The surface this binder covers lies on a NIPSNAP domain-containing protein from Actinomycetota. It spans helices rich in glutamate and arginine, along with neighbouring strands that offer tyrosine and valine side chains.

Target sequence: MILEVRTYRLKPGTSGEFLRVMREESVPLLERAGLRVVDFGRSLVAEDGHEEAYLIRAFGSLEEHERQEREFYGSEAWLTGPREAIVSRIESYHTIVMEASEEAVKALGQR

The starting binder, an antibody Fv: VH: QITLKESGPTLVKPTQTLTLTCTVSGFSLLLYYVHWIRQPPGKALEWLGVISRLGRTDYNAAFMSRLTITKDNSKNQVVLTMNNMDPVDTATYYCARFDELFLVPLYWGQGTLVTVSS VL: DIQMTQSPSSLSASVGDRVTITCKASQDSYGPVAWYQQKPGKAPKLLIYDIKNRATGVPDRFSGSGYGTDFTFTISSLQPEDIATYFCQQSSLTTVTFGQGTKLEIK

Here is the predicted structure of the unmutated complex.
Amino acid sequence: MILEVRTYRLKPGTSGEFLRVMREESVPLLERAGLRVVDFGRSLVAEDGHEEAYLIRAFGSLEEHERQEREFYGSEAWLTGPREAIVSRIESYHTIVMEASEEAVKALGQR
Amino acid sequence: QITLKESGPTLVKPTQTLTLTCTVSGFSLLLYYVHWIRQPPGKALEWLGVISRLGRTDYNAAFMSRLTITKDNSKNQVVLTMNNMDPVDTATYYCARFDELFLVPLYWGQGTLVTVSS
Amino acid sequence: DIQMTQSPSSLSASVGDRVTITCKASQDSYGPVAWYQQKPGKAPKLLIYDIKNRATGVPDRFSGSGYGTDFTFTISSLQPEDIATYFCQQSSLTTVTFGQGTKLEIK
């Protein structure tokens, strides 16, 4: 299976509200749309004084990764919902995609 | 550093097929969509089409009968092919990396002027 | 398909003037609206995204606003280096639509 790790560099002073919107609006919306959210949170280390966060999602395949993200991020629910609040707080982001076992993904999500 | 660079012929005769290559650096074509956009001299930008991370394409209806976009992820190349060129197709052609969260073509190549004439 | 109708098509103003450009979508697609600057011989440069947010490094004199289908781009105090063509854009992951552009000149 496929694990996506996305990291965000956030605009100064915005991480609290970014994480609140992620927890209360974005993640529930992702899960209702059938996307598997494994974890998200604040970086515990402030590299070079930046505010950073992460989002970890799981997918059955690279094909499902593209399909599910295309459908979600193109959806009216996302576009008229939390998108503006999330995206306006992001300075930059980086994404890696890797293979992982179901067991590893389940263990990571039990935090 | 993220870069895109268009390359190919600058002069094409009417009825010929145009092939342009967009060479990218600083990002993976497996993670980002790439768009082709053109601009006739002194006129508006025209969106031509897009290729997705895994190679699905969508085209502007006005061009779809003569337009093909392909890519080679290992060579970091996106290729535009446009059949049956006409003098009205004279334009600067751009490739651009789309930002999927911001929903904008954010990083643009410098463009290449293609002239279609006898 | 969504059409973006931009006005005016050209505009002449003096240094220090407030400049306003408008863009109207043919229907409300809920897609974000962006504004670009394009100088002669150069690729477009993003100035405003999501209607009102300035891109990194963009001066405060550039701003955007709008609701529904009506969007506005403003230069609060025109500078000589602002001579360019400006255009709006709306998109989804698989479709990009541009306004016709506004050529801005200094008197």
């Amino acid at each position: 299976m496929i694990l996506e790790v996305r990291t965000y560099r956030l605009k100064p002073g915005t991480s609290g509200e970014f994480l609140r919107v992620m927890r209360e609006e974005s993640v529930p919306l992702l899960e209702r749309a059938g996307l598997r959210v494994v974890d998200f949170g604040r970086s515990l280390v402030a590299e070079d004084g930046h505010e950073e966060a992460y989002l970890i999602r799981a997918f059955g395949s690279l094909e499902e990764h593209e399909r599910q993200e295309r459908e979600f991020y193109g959806s009216e629910a996302w576009l008229t919902g939390p998108r503006e609040a999330i995206v306006s707080r992001i300075e930059s982001y980086h994404t890696i995609v890797m293979e992982a076992s179901e067991e590893a993904v389940k263990a990571l999500g039990q935090r | 550093q993220i870069t895109l660079k268009e390359s190919g012929p600058t002069l094409v005769k009417p009825t010929q097929t145009l092939t342009l290559t967009c060479t990218v650096s600083g990002f993976s074509l497996l993670l980002y969509y790439v768009h082709w956009i053109r601009q006739p001299p002194g006129k508006a930008l025209e969106w031509l089409g897009v290729i997705s991370r895994l190679g699905r394409t969508d085209y502007n209806a006005a061009f779809m009968s003569r337009l093909t976009i392909t890519k080679d992820n290992s060579k970091n190349q996106v290729v535009l092919t446009m059949n049956n060129m006409d003098p009205v197709d004279t334009a600067t052609y751009y490739c651009a990396r789309f930002d999927e969260l911001f929903l904008v073509p954010l990083y643009w190549g410098q463009g290449t002027l293609v002239t279609v004439s006898s | 398909d969504i059409q973006m109708t931009q006005s005016p098509s050209s505009l002449s103003a003096s240094v220090g003037d407030r400049v306003t450009i408008t863009c109207k979508a043919s229907q409300d697609s809920y897609g974000p609206v962006a504004w670009y600057q394009q100088k002669p011989g150069k690729a477009p440069k993003l100035l405003i995204y999501d209607i009102k947010n300035r891109a990194t490094g963009v001066p405060d004199r550039f701003s955007g606003s709008g609701y529904g289908t009506d969007f506005t781009f403003t230069i609060s105090s025109l500078q000589p280096e602002d001579i360019a063509t400006y255009f709006c854009q709306q998109s989804s992951l698989t479709t990009v639509t541009f306004g016709q552009g506004t050529k801005l000149e200094i008197k």

Binder residues carry H: or L: for the heavy or light chain, target residues have no prefix, and numbering is sequential along each chain. Every structure and binding outcome here is computed, not measured. Each step edits the template, the best design so far, and its edits are kept only if they improve on it.

Imagine the starting binder with H:Y32V and H:Y33K in CDR-H1 and H:S52K in CDR-H2. How would its affinity compare? It is predicted to be far lower. In the template, H:Y32 grazes Y93, H:Y33 grazes E66 and R70, and H:S52 hydrogen-bonds to E66. The variant has no reliable pose, so crowding by the long lysines is only a possible cause.

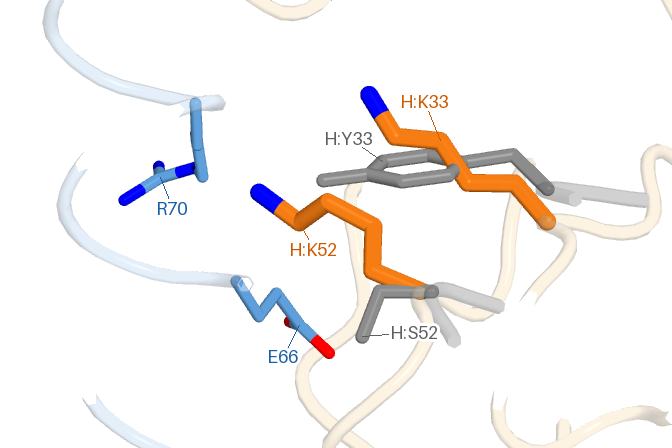
H:Y33K and H:S52K are laid onto the template's pose near E66 and R70, with old side chains gray, new ones orange and target residues blue. Dashes in these pictures mark polar contacts in a single prediction; some don't hold up in repeat predictions, and the text doesn't count them.

Will H:R56Y in CDR-H2, H:E100I in CDR-H3 and L:S29T in CDR-L1 let the binder engage more strongly? Yes, by prediction, and this becomes the template. H:R56 sat near R70 and H:E100 near E69, both pairings of like charge. Now the tyrosine brushes E63 and E66, while the isoleucine rests against E69 and Y73. Neither residue at L:29 makes steady contact. Relief of repulsion plausibly helps, though no edit is tested alone.

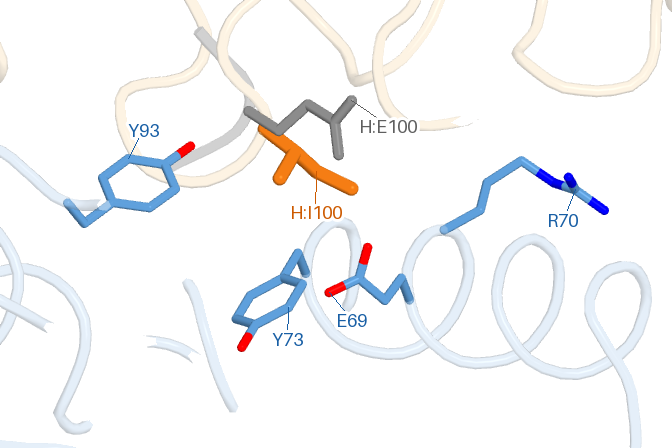
H:E100I is shown with E69, R70, Y73 and Y93.

True or false: H:R53I in CDR-H2 with H:L101T in CDR-H3 strengthens binding. False; predicted binding weakens. The arginine's hydrogen bond to H65 and salt bridge to E69 vanish, leaving isoleucine just skimming E66. Threonine keeps the backbone bond to R83 and adds a hydrogen bond to Y93, but loses leucine's packing against Y73.

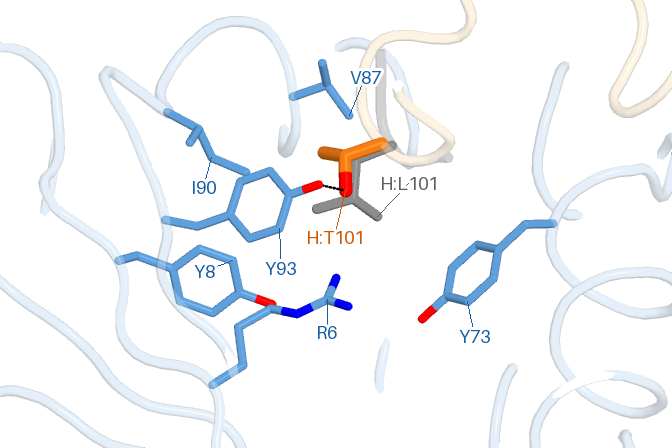
H:L101T appears among target residues including Y73, V87, I90 and Y93.

If you tried H:R53P with L:Y30G in CDR-L1, what would you anticipate? The prediction is a steep decline. Proline still meets E66 but cannot replace arginine's bonds to H65 and E69. Glycine removes the ring that lay against E76 and T80, and only grazes L79. L:Y49, in the framework, also loses its hydrogen bond to K11.

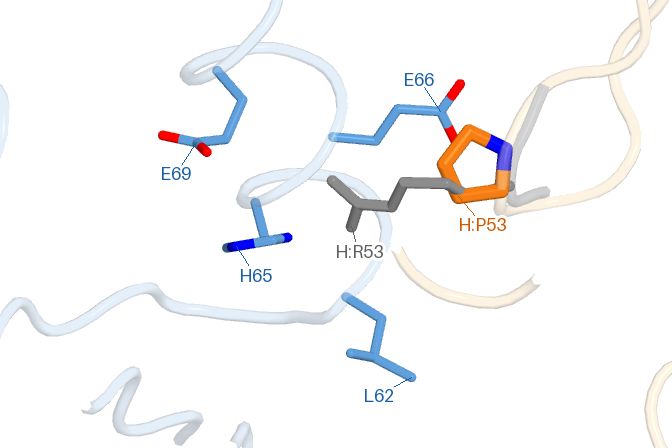
H:R53P is shown with L62, H65, E66 and E69.

Would H:L31F in CDR-H1 with H:F102I in CDR-H3 count as affinity maturation? No, computed affinity erodes sharply. H:F31 adds I96 to leucine's contact with V97. H:I102 keeps the backbone bond to R83 but gives up the ring's packing against V87, I90 and Y93, suggesting that this hydrophobic patch needs a larger side chain.

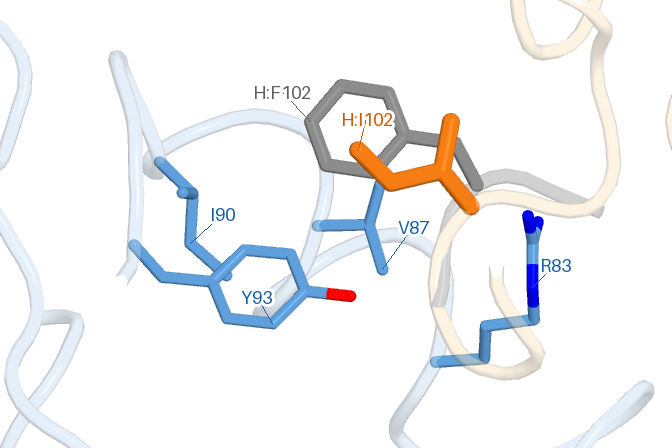
H:F102I is shown with R83, V87, I90 and Y93.

What do H:Y33V and, in CDR-H3, H:D99P do to the strength of the complex? They are predicted to weaken it greatly. In this template H:Y33 hydrogen-bonds to E66 and H:D99 to Y93. Neither new side chain can make such bonds, and proline may distort the loop, but there is no trustworthy pose to confirm this.

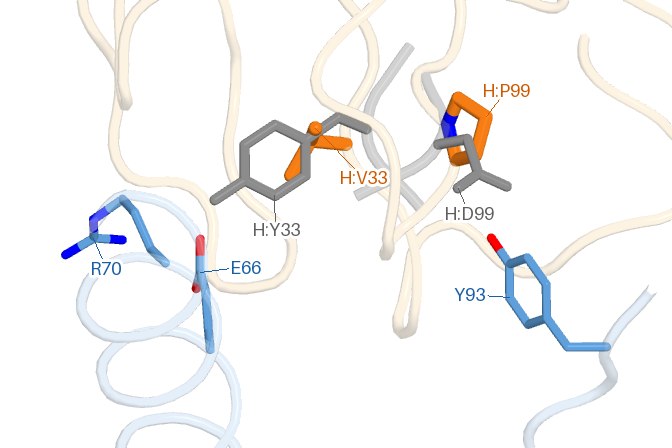
H:D99P and H:Y33V appear with E66, R70 and Y93.

Imagine the template with H:L54K in CDR-H2, L:D50W in CDR-L2 and L:L93D in CDR-L3. Where would its affinity stand? Far lower, in the model. The edits replace a leucine lying against E63 and E66, an aspartate salt-bridged to R83 and a leucine resting on R70. The new charges look complementary on paper, yet the variant cannot be placed with confidence, and the cause stays unresolved.

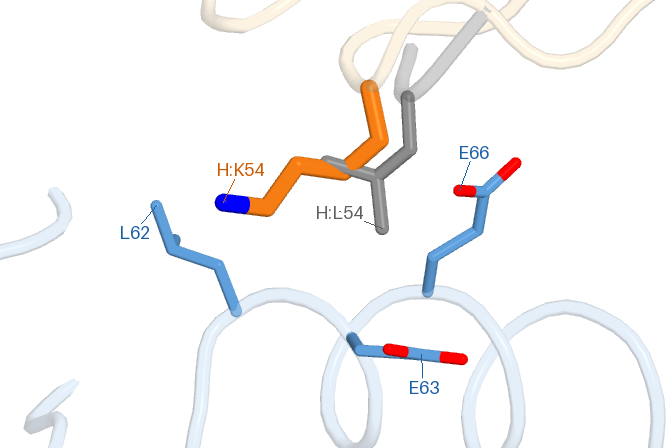
H:L54K is laid onto the template's pose near L62, E63 and E66.

Will H:L103W in CDR-H3, L:P32D in CDR-L1 and L:L93E tighten the binder's hold? No, the predicted hold is much looser. Tryptophan settles against Y73 and G74, where leucine only brushed Y73, L79 and R83. However, L:D32 scarcely reaches R83, which proline pressed against, and L:E93 loses the contact with R70. An acid placed near an arginine does not guarantee a salt bridge.

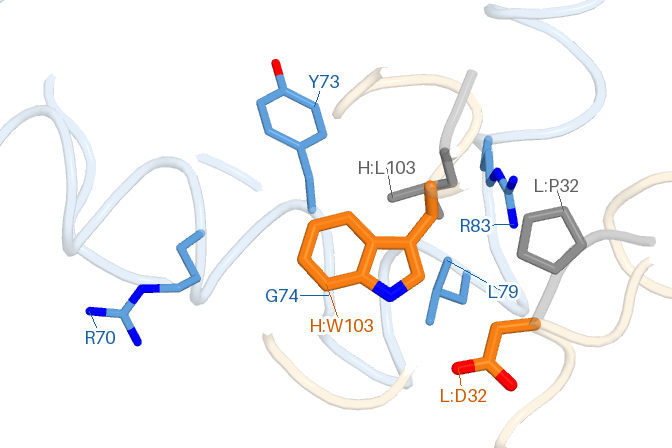
H:L103W and L:P32D appear with R70, Y73, G74, L79 and R83.

True or false: H:S52R, H:L54R and H:I100F together strengthen binding. False; modelled binding is far weaker. In the template, serine bonds to E66, leucine covers E63 and E66, and isoleucine fits against E69 and Y73. Three bulkier side chains may overcrowd this helix despite its acidity, though no dependable pose emerges to show it.

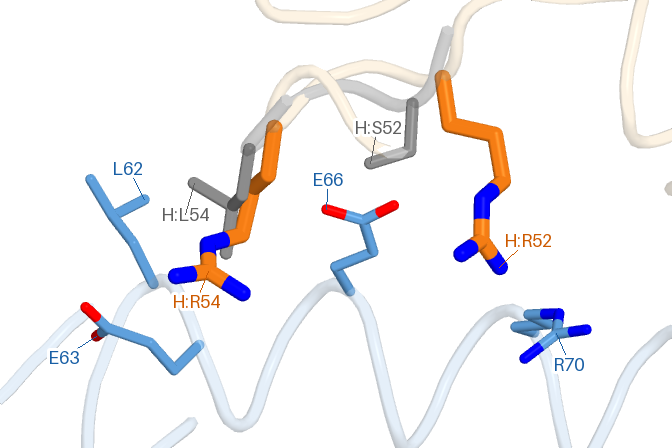
H:L54R and H:S52R appear with L62, E63, E66 and R70.

What would you expect from trying H:L31N, H:R53G and L:P32W? A large decline is predicted. These edits remove the side chains that met V97, the H65 to E69 stretch and R83, respectively. With the variant's placement uncertain, lost contacts cannot be separated from glycine's flexibility or tryptophan's bulk.

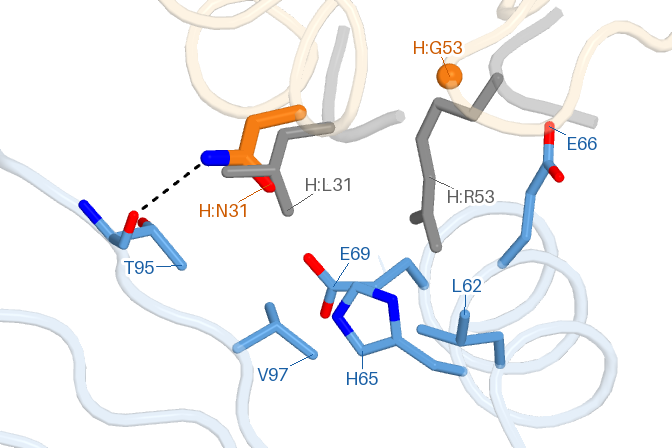
H:R53G and H:L31N appear with L62, H65, E66, E69, T95 and V97.

Would H:Y33E with L:L93V mature the affinity? Yes, predicted affinity rises, and both edits join the template. H:E33 trades tyrosine's hydrogen bond to E66 for a salt bridge with R70. Where leucine leaned on R70, L:V93 makes a backbone hydrogen bond to it and touches G74. H:I100 now meets R70 too, and H:R53 gains a backbone bond to E66. Surrounding R70 from both chains may explain the pair's benefit.

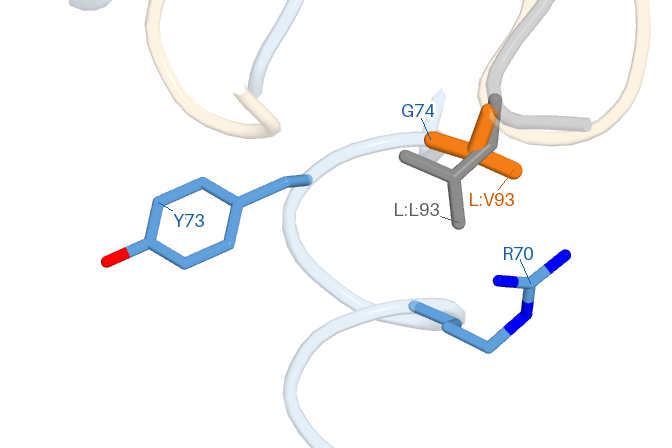
L:L93V is shown with R70, Y73 and G74.

What does H:L103I, together with L:S92L in CDR-L3, do to the complex? It is predicted to weaken it. Isoleucine turns a glancing contact with R83 into real packing, while L:92 has no steady contact before or after. Elsewhere, H:S52 and H:R53 lose hydrogen bonds to E66, and the salt bridge to E69 goes, so the cost may be indirect.

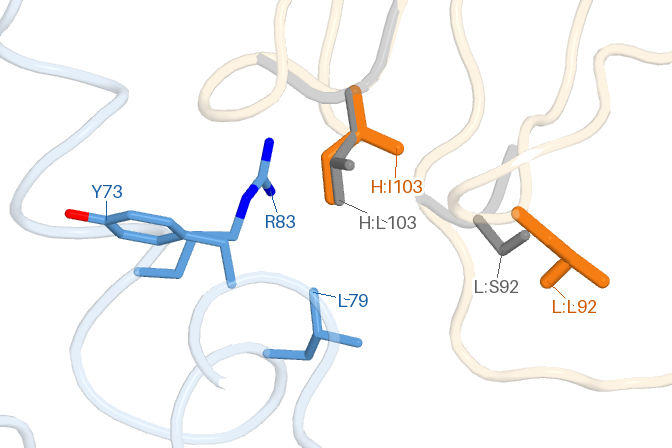
H:L103I and L:S92L appear with Y73, L79 and R83.

Imagine a binder differing from the template only by H:L54Q and H:L103I. How would its affinity compare? The computed affinity is far lower. Glutamine preserves leucine's contacts with E63 and E66, isoleucine again meets R83, and L:V93 loses its backbone bond to R70. These modest changes do not explain so large a drop.

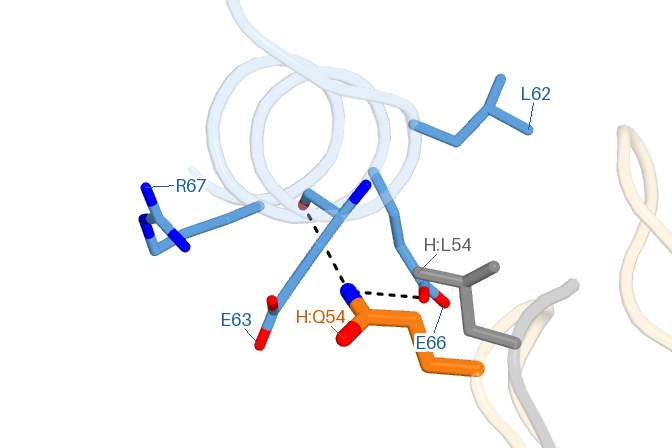
H:L54Q is shown with L62, E63, E66 and R67.

Will H:L103I and H:L106Q in CDR-H3, with L:T94D in CDR-L3, engage the target more strongly? No, much less strongly, by prediction. Aspartate turns a faint contact with R70 into a salt bridge and isoleucine rests on R83, but H:L31 loses its packing with V97, as does H:R53 with H65. Neither residue at H:106 contacts the target steadily, so any effect there may run through loop shape.

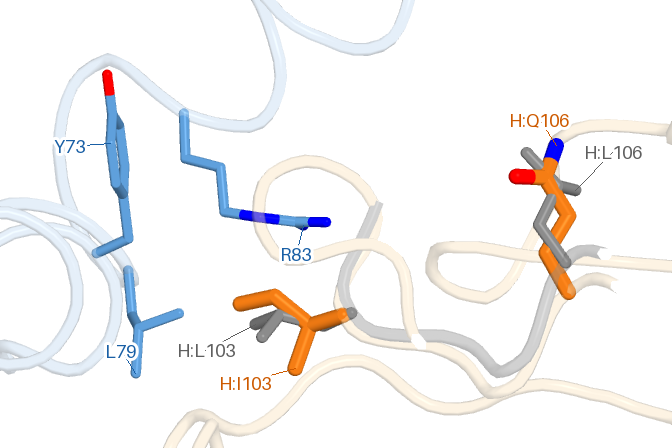
H:L103I and H:L106Q appear with Y73, L79 and R83.

True or false: H:Y56F, H:L103Y and, in CDR-L2, L:R54G strengthen binding. False; binding is expected to weaken. H:F56 still skims E66 but no longer E63, H:Y103 shifts its contact to G74, and glycine gives up a faint touch on K11. The H:R53 salt bridge to E69 disappears, along with light-chain packing at L79 and G74, which may outweigh the new contact.

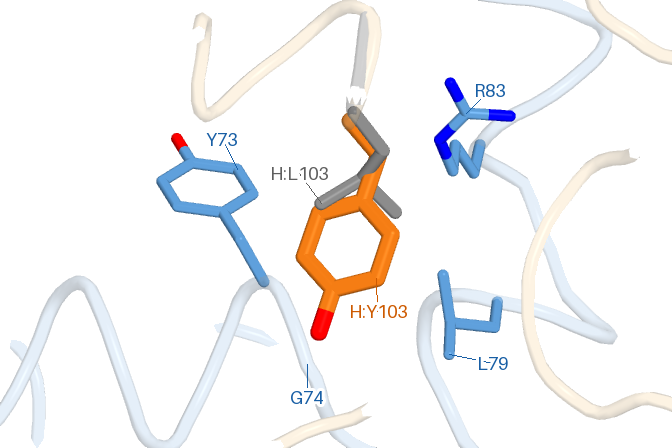
H:L103Y is shown with Y73, G74, L79 and R83.

If you tried H:R53N with the CDR-L2 edits L:D50I and L:T56K, what would you anticipate? The model gives a severe decline. Lysine forms a salt bridge with E91, which threonine only grazed, and isoleucine lies against R83 and V87. But the salt bridges to R83 and E69 are gone, and the short asparagine hardly reaches E66. The new contacts apparently cannot repay those losses.

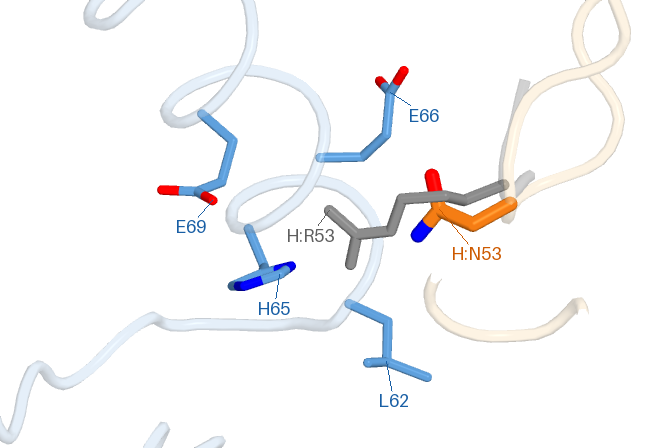
H:R53N is shown with L62, H65, E66 and E69.

The best design overall carries H:Y33E, H:R56Y, H:E100I, L:S29T and L:L93V. It is predicted to bind far better than the start, with a confidently modelled interface.

Its sequence: VH: QITLKESGPTLVKPTQTLTLTCTVSGFSLLLYEVHWIRQPPGKALEWLGVISRLGYTDYNAAFMSRLTITKDNSKNQVVLTMNNMDPVDTATYYCARFDILFLVPLYWGQGTLVTVSS VL: DIQMTQSPSSLSASVGDRVTITCKASQDTYGPVAWYQQKPGKAPKLLIYDIKNRATGVPDRFSGSGYGTDFTFTISSLQPEDIATYFCQQSSVTTVTFGQGTKLEIK

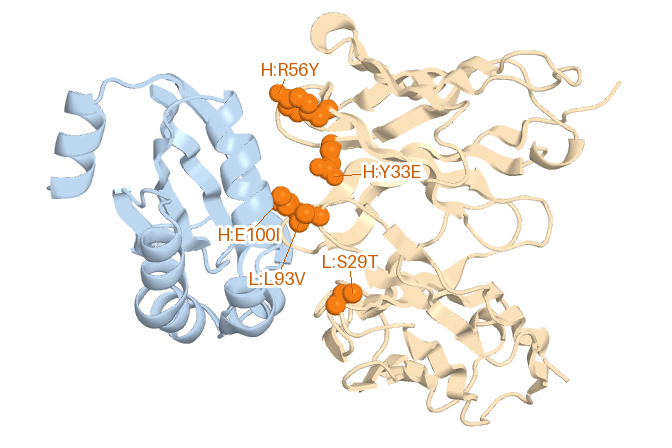
The whole final complex shows the target in pale blue and the binder in pale orange, with side chains that differ from the start as orange spheres.

What, then, does this target want? Along the acidic helix, the predictions favor a small hydrogen-bonding residue at H:52, arginine at H:53 to reach H65 and E69, and leucine at H:54. They favor uncharged residues at H:56 and H:100, and an R70 enclosed by glutamate at H:33, isoleucine at H:100 and valine at L:93.

Across the rest of the site, they favor keeping hydrophobic H:L101 and aromatic H:F102 over Y73, V87, I90 and Y93, with H:D99 bonded to Y93. L:D50 and L:P32 hold R83, and the ring of L:Y30 covers E76, L79 and T80.

The predictions discourage like-charge pairs, long basic side chains at H:52 or H:54, and giving up established salt bridges for new contacts. Every variant replacing H:R53 or the lightly contacting H:L103 fares worse. Because the edits all come in groups, these preferences for individual positions remain inferences.